Student: A lone tryptophan sits in a loop of the site on our target, a SAM-dependent methyltransferase from Propionibacteriaceae. The binder is a 79-residue minibinder.

Target sequence: MSAQRAAAQCWQAIAAVLTGERPEPPARPDWRADSVADWLVSLGWDRQALGERRRHCQQERLVWPDRLPDDLASGLEFARYSALLAEVRRLLGVDGLPSAIHHGPRIIGPAEERLLREVPPHSVQS

Starting binder: SLSPEIRHKFTAWLYLIIDADDPSLVEPVITPEELAEAFRSLGIEDAREAARRFIAAANDPENPAEDIKRIARRLIALQ

Structure prediction before any mutation:
Amino acid sequence: MSAQRAAAQCWQAIAAVLTGERPEPPARPDWRADSVADWLVSLGWDRQALGERRRHCQQERLVWPDRLPDDLASGLEFARYSALLAEVRRLLGVDGLPSAIHHGPRIIGPAEERLLREVPPHSVQS
Amino acid sequence: SLSPEIRHKFTAWLYLIIDADDPSLVEPVITPEELAEAFRSLGIEDAREAARRFIAAANDPENPAEDIKRIARRLIALQ
Repeated sequence: MSAQRAAAQCWQAIAAVLTGERPEPPARPDWRADSVADWLVSLGWDRQALGERRRHCQQERLVWPDRLPDDLASGLEFARYSALLAEVRRLLGVDGLPSAIHHGPRIIGPAEERLLREVPPHSVQS
Repeated sequence: SLSPEIRHKFTAWLYLIIDADDPSLVEPVITPEELAEAFRSLGIEDAREAARRFIAAANDPENPAEDIKRIARRLIALQ
């Protein structure tokens, strides 16, 4: 029961962040990305619908995937959730990063790069 | 040494950054002081300044999202 409850929470989280809706998942959710993708398509959230929502959010400067509701974030196994979400996005054609078309300067500087070099243990960079 | 609450906030925030198309739109779920504590637990020198700079960089829409996500992924890998 609790294993199915954890999968159901993860399915709801994925639906919430991709669509903004919280549909009830099927009675026996698994951890397969194709199962989640098929479920979303059955609800009308196919590649075209998700692509349109993504483009709308990009145009309006709205965060997408959406903010994860606090109740769905509570107790969530983030590494597993994020991996499943990434695979679902790939199956539904909404993976990858959108192109950045701003003319602003690149401001990732030496301090940010040094952060990566200063993280222990990194005997290579001492 | 790092409290479970701060570790959870740190991990959650890093994954929100990684998952979002535009990390600059992600509201911080961790304070600069909590992030500094997380950075200290990873052995990052000058942790308070590093935390302040990373939060500012992540929230700046002028920074390429992929660079911010690369840093977030490295921080996850070090936990």

How do they meet?

Tutor: Binder D21 pairs its backbone with that tryptophan, W64. The binder's first helix lies against target F78 and S82, while its other helices cover the target stretch from R106 to V119. All structures here are predicted, and every outcome is computed from them rather than measured.

Student: Each mutant is made from the running best, initially the starting design. What does D19H, in the binder's first helix, do?

Tutor: It gives a better predicted binder and becomes the running best. Histidine keeps aspartate's hydrogen bond to target S82, contact with L85 and backbone hydrogen bond to R89, and adds packing against S82. Elsewhere, contacts with target A73 and R67 appear, while those with A79 and L97 go. Either the altered packing or the removal of a charge beside a leucine may help.

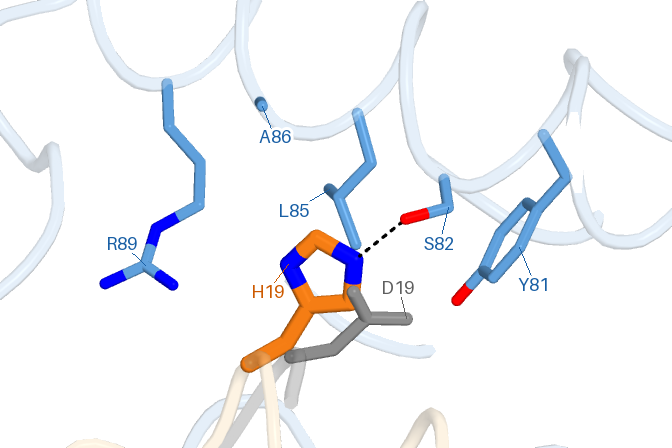
D19H near target S82, L85 and R89, with the old side chain gray, the new one orange and target residues blue. These views use one predicted model apiece and draw its polar contacts as dashes; the text goes by what most predictions agree on, which may be fewer bonds.

Student: And E62N, in the loop before the fourth helix?

Tutor: It scores level with the running best and is not kept. Glutamate only grazes target I107, and asparagine only brushes G104 through I107, so there seems little to gain or lose.

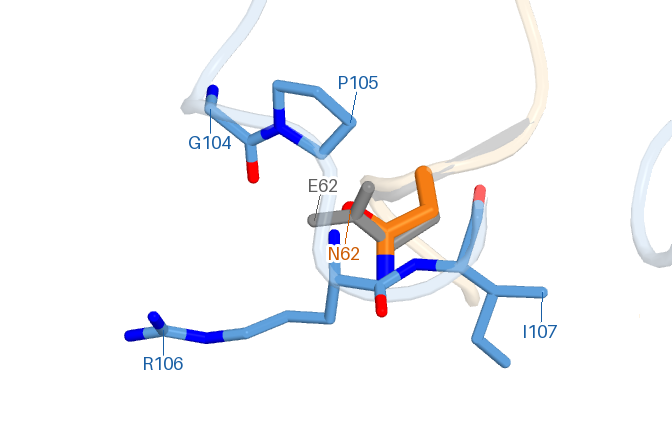
E62N near target G104 through I107, with the old binder laid onto the new pose.

Student: What about P64I, in the same loop?

Tutor: It is predicted to be tolerated, without benefit, so proline stays. Proline rests against target I107, whereas isoleucine just reaches G104. Binder N63 picks up I107, perhaps compensating, while binder A57 loses target E112.

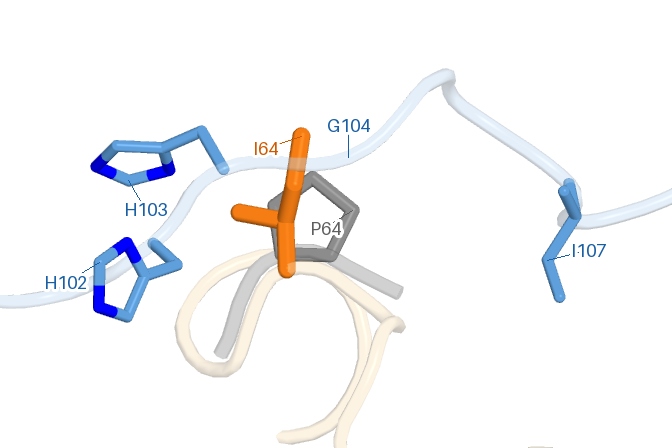
P64I beside target H102, H103, G104 and I107.

Student: How does D21Y fare, in the loop after the first helix?

Tutor: It is predicted to be severely damaging. Aspartate forms salt bridges with target R54 and R89 besides its backbone bond to W64. The mutant cannot be placed reliably, so its contacts are unknown, but a bulky, neutral ring could not replace those charge pairs.

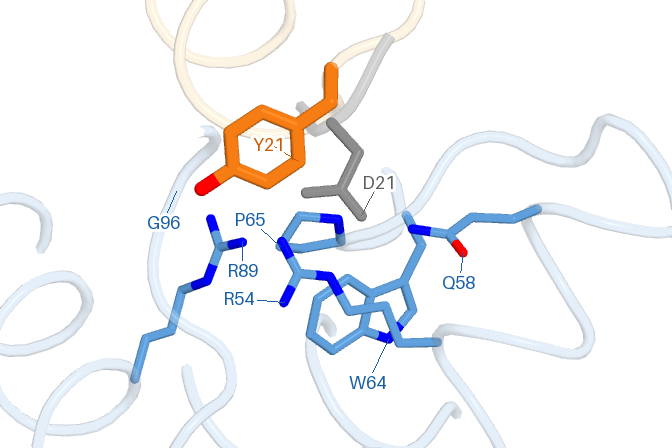
D21Y laid onto the earlier design's pose, among target R54, W64 and R89.

Student: And D67G, in the fourth helix?

Tutor: This mutant scores far below the running best. Aspartate lies against target I108, while glycine holds no lasting contact. Binder V29 also loses target R67, although binder H19 and D21 gain contacts. Glycine's flexibility may additionally loosen the helix.

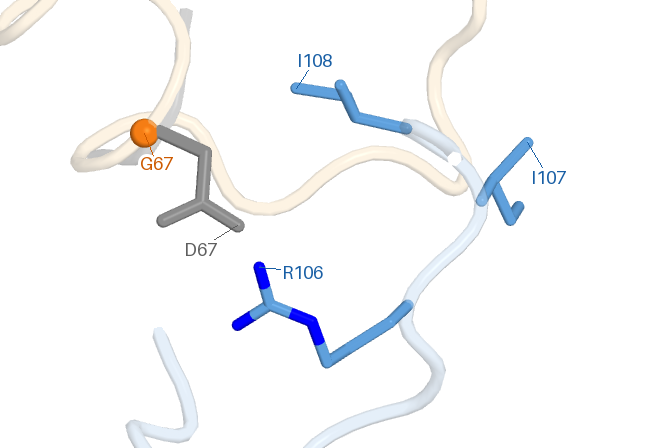
D67G beside target R106, I107 and I108.

Student: Further along that helix, what happens with L75E?

Tutor: It is predicted to destabilize the complex greatly. Leucine only skims target L115, glutamate finds no consistent partner, and the binder takes a different pose. The leucine may support the binder's own hydrophobic packing, where a charge would be costly.

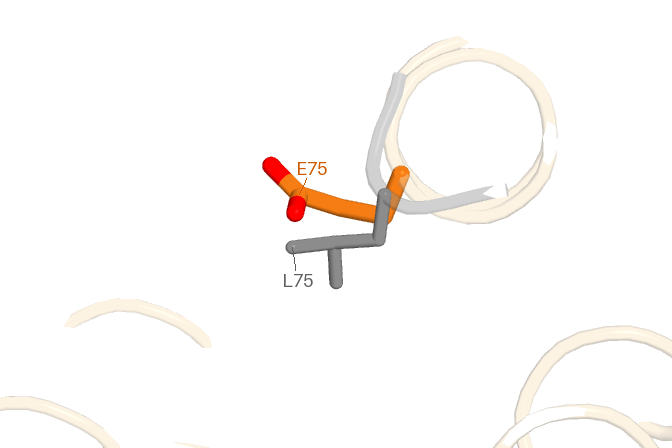
L75E, with the old binder laid onto the new pose and no target residue near enough to draw.

Student: What of A20Q, just after the first helix?

Tutor: It is a far poorer predicted binder. Alanine lightly touches target V63, W64 and P65; glutamine presses against V63 and P65 and hydrogen-bonds to the P65 backbone. Yet the pose shifts, and contacts with target R67 and L116 are lost. Making room for the larger side chain may cost more than its new bond provides.

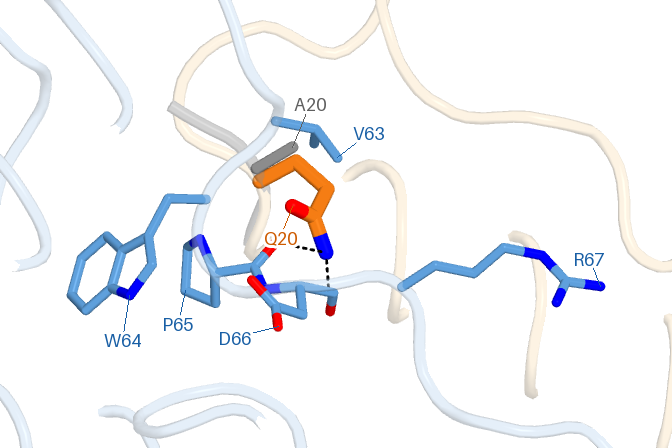
A20Q alongside target V63 through R67.

Student: And A12R, within the first helix?

Tutor: That edit is predicted to be advantageous, and joins D19H in the running best. Alanine contacts only target F78. Arginine keeps that, reaches A73 and D70, forms a salt bridge with D70 and hydrogen-bonds to the L68 backbone. These gains apparently outweigh the like charge of nearby target R67, which also loses its contacts with binder L16 and V29.

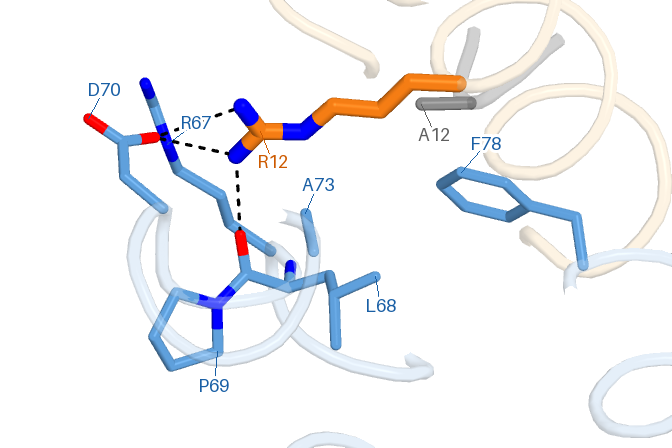
A12R among target R67, L68, D70, A73 and F78.

Student: What does the loop edit E62N do on this background?

Tutor: Its predicted effect is again neutral, and it is left out. Glutamate now leans on target R106 and asparagine has no regular partner, suggesting that this contact is dispensable.

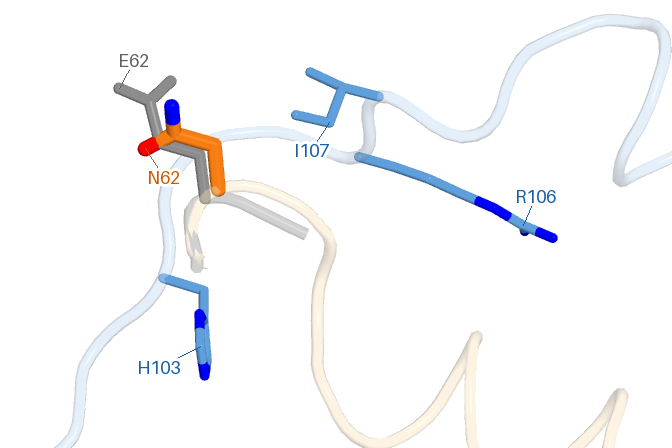
E62N near target H103, R106 and I107.

Student: How about H19A, back in the first helix?

Tutor: It is predicted to be tolerated, with no gain, so histidine stays. Alanine keeps the backbone bond to target R89 but gives up S82 and L85. The earlier benefit of D19H may therefore owe more to removing aspartate than to histidine's own contacts.

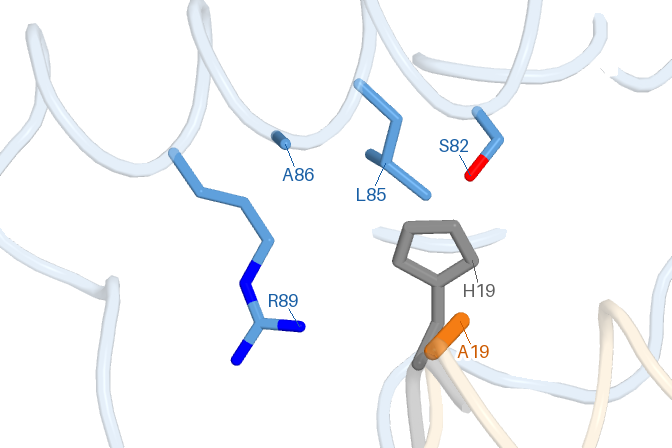
H19A beside target S82, L85, A86 and R89.

Student: And A65N, at the start of the fourth helix?

Tutor: The prediction is a much poorer binder. Alanine sits against target L97, and with asparagine no dependable pose emerges. A larger, polar group may suit neither that leucine nor the helix, but this is conjecture.

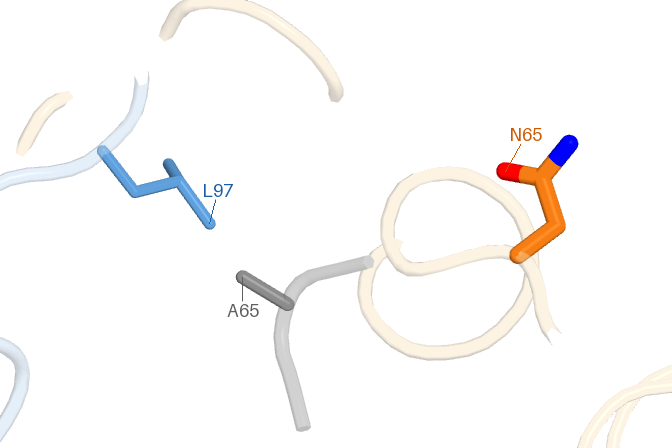
A65N laid onto the earlier design's pose, next to target L97.

Student: What does S41E do in the second helix?

Tutor: It scores about even with the running best and is not adopted. Neither serine nor glutamate engages the target steadily, which probably explains the indifference to charge.

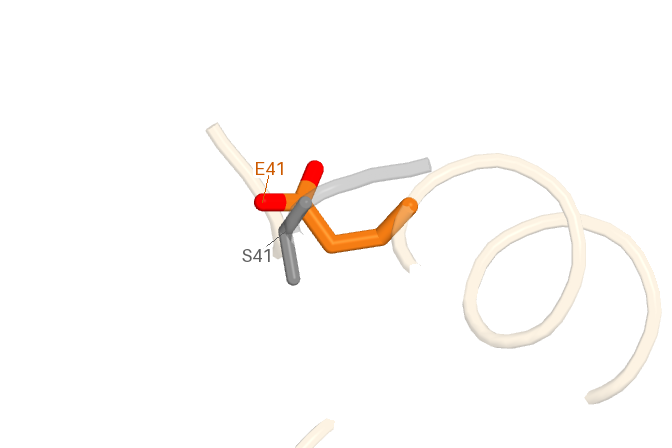
S41E, with no target residue close enough to show.

Student: And R12K, in the first helix?

Tutor: Lysine makes a comparable predicted binder, so arginine remains. Despite a shifted pose, it preserves the salt bridge to target D70, the bond to the L68 backbone and the packing against A73 and F78. A long side chain with a positive tip seems to be what counts.

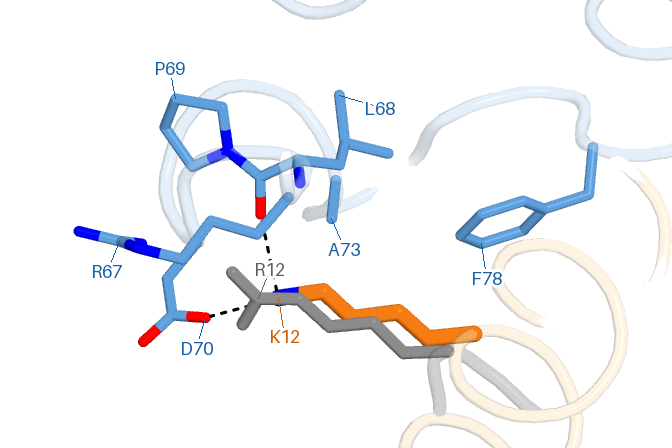
R12K among target L68, D70, A73 and F78.

Student: What about L25V, in the loop following that helix?

Tutor: It is predicted to be very damaging. Leucine nestles against target R61, L62 and V63. The shorter valine scarcely reaches them and the pose moves, suggesting that reach matters here.

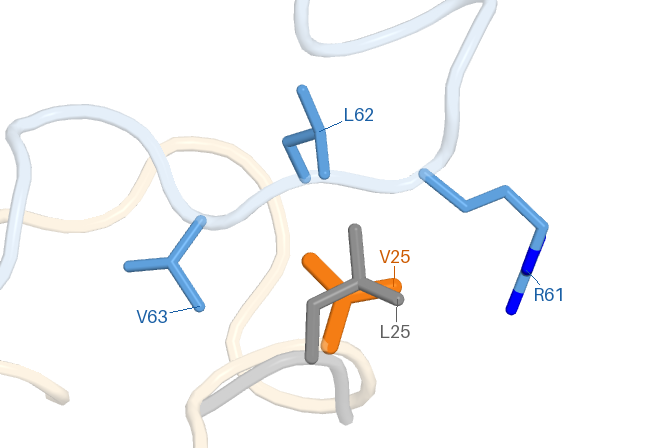
L25V facing target R61, L62 and V63.

Student: And L25Y at the same position?

Tutor: It also scores far below the running best. Tyrosine retains target R61 and V63 and adds a hydrogen bond to R61, but loses L62 as the pose shifts. The ring is probably too large to sit as leucine does.

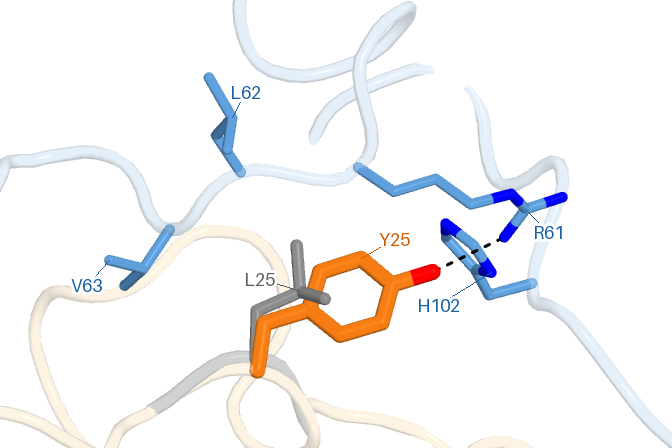
L25Y near target R61, L62, V63 and H102.

Student: What about L25I?

Tutor: It is a poorer predicted binder, though by less, so leucine stays. Isoleucine meets the same target residues, while binder D21 loses its packing against target W64. Branching nearer the backbone may disturb the loop, even with size and hydrophobicity preserved.

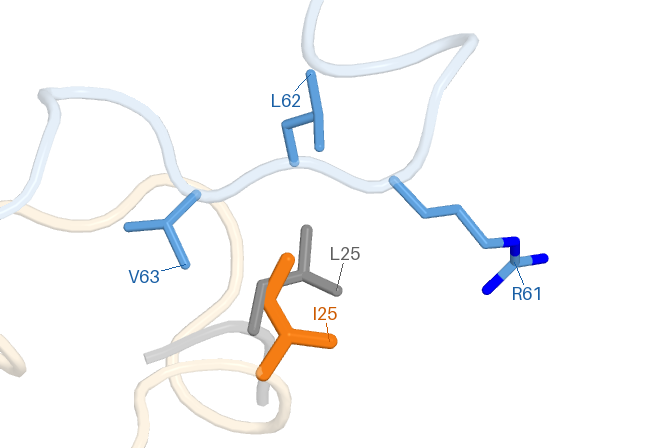
L25I facing target R61, L62 and V63.

Student: How does R53Q fare, in the third helix?

Tutor: Predicted binding is essentially unchanged, and the edit is not kept. Arginine contacts target A111 and forms a salt bridge with E112, whereas glutamine merely brushes L115. That bridge may be worth little because water competes for both charges.

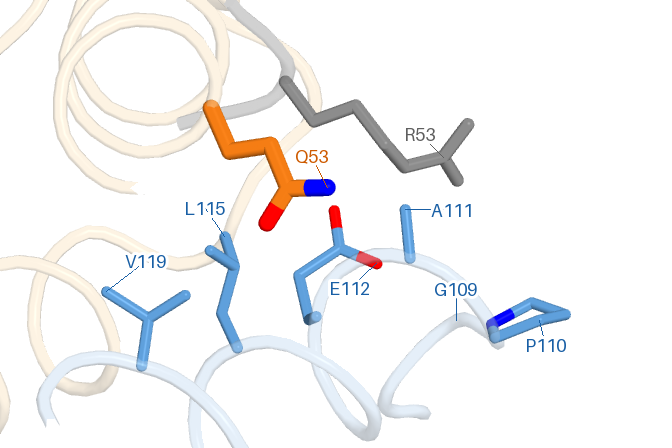
R53Q near target A111, E112 and L115.

Student: And H8R, in the first helix?

Tutor: It is predicted to destabilize the complex. Histidine lies against target A73 and F78, and arginine settles on nothing. A compact ring seems to suit this nonpolar spot better than a flexible, charged chain.

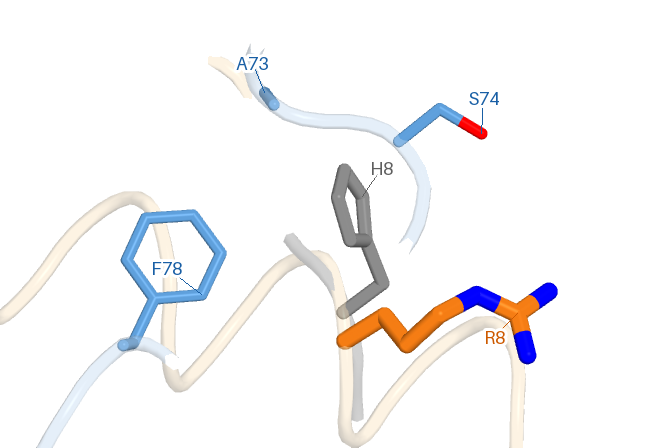
H8R beside target A73, S74 and F78.

Student: What does L16E do, in the same helix?

Tutor: It scores above the running best and is kept. Leucine hardly meets target L68, but glutamate hydrogen-bonds to its backbone. Binder R12 stops packing against target D70 yet retains the salt bridge. Giving a backbone group a polar partner plausibly accounts for the gain.

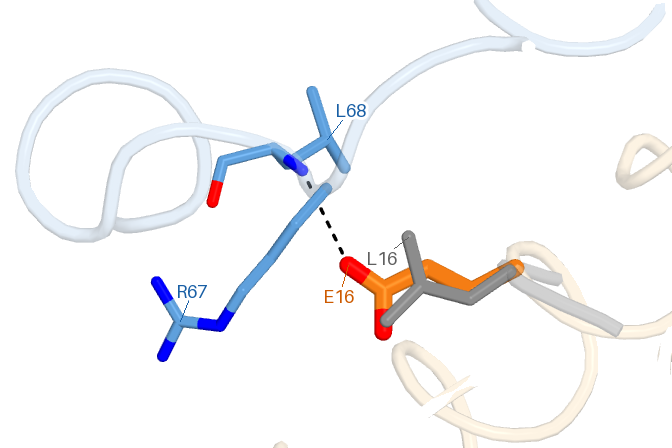
L16E beside target R67 and L68.

Student: Which design is best overall?

Tutor: The one carrying D19H, A12R and L16E. It is a far better predicted binder than the start, with a confidently modelled interface.

Final binder: SLSPEIRHKFTRWLYEIIHADDPSLVEPVITPEELAEAFRSLGIEDAREAARRFIAAANDPENPAEDIKRIARRLIALQ

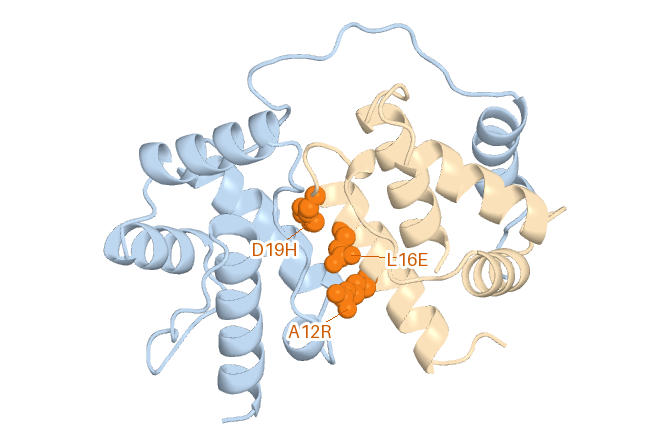
The final complex, with the target pale blue, the binder pale orange and side chains that differ from the start as orange spheres.

Student: So what does this target want from a binder?

Tutor: The predictions favor an aspartate at binder position 21, pairing with target R54, R89 and the W64 backbone, and a leucine at 25 against target R61 through V63. Along the first helix, they favor histidine at 8 against target F78, arginine or lysine at 12 to reach target D70, and glutamate at 16 for the target's L68 backbone. At binder position 19, histidine scores above aspartate, and alanine does about as well as histidine.

They also favor keeping the binder's small A20 and A65, its D67 beside target R106 and I108, and its hydrophobic L75, while positions 41, 53, 62 and 64 tolerate the edits tried. They disfavor larger polar groups at those alanines, glycine at 67, a negative charge at 75 and a changed shape at 25. An added hydrogen bond is no sure gain when the binder has to shift to make it.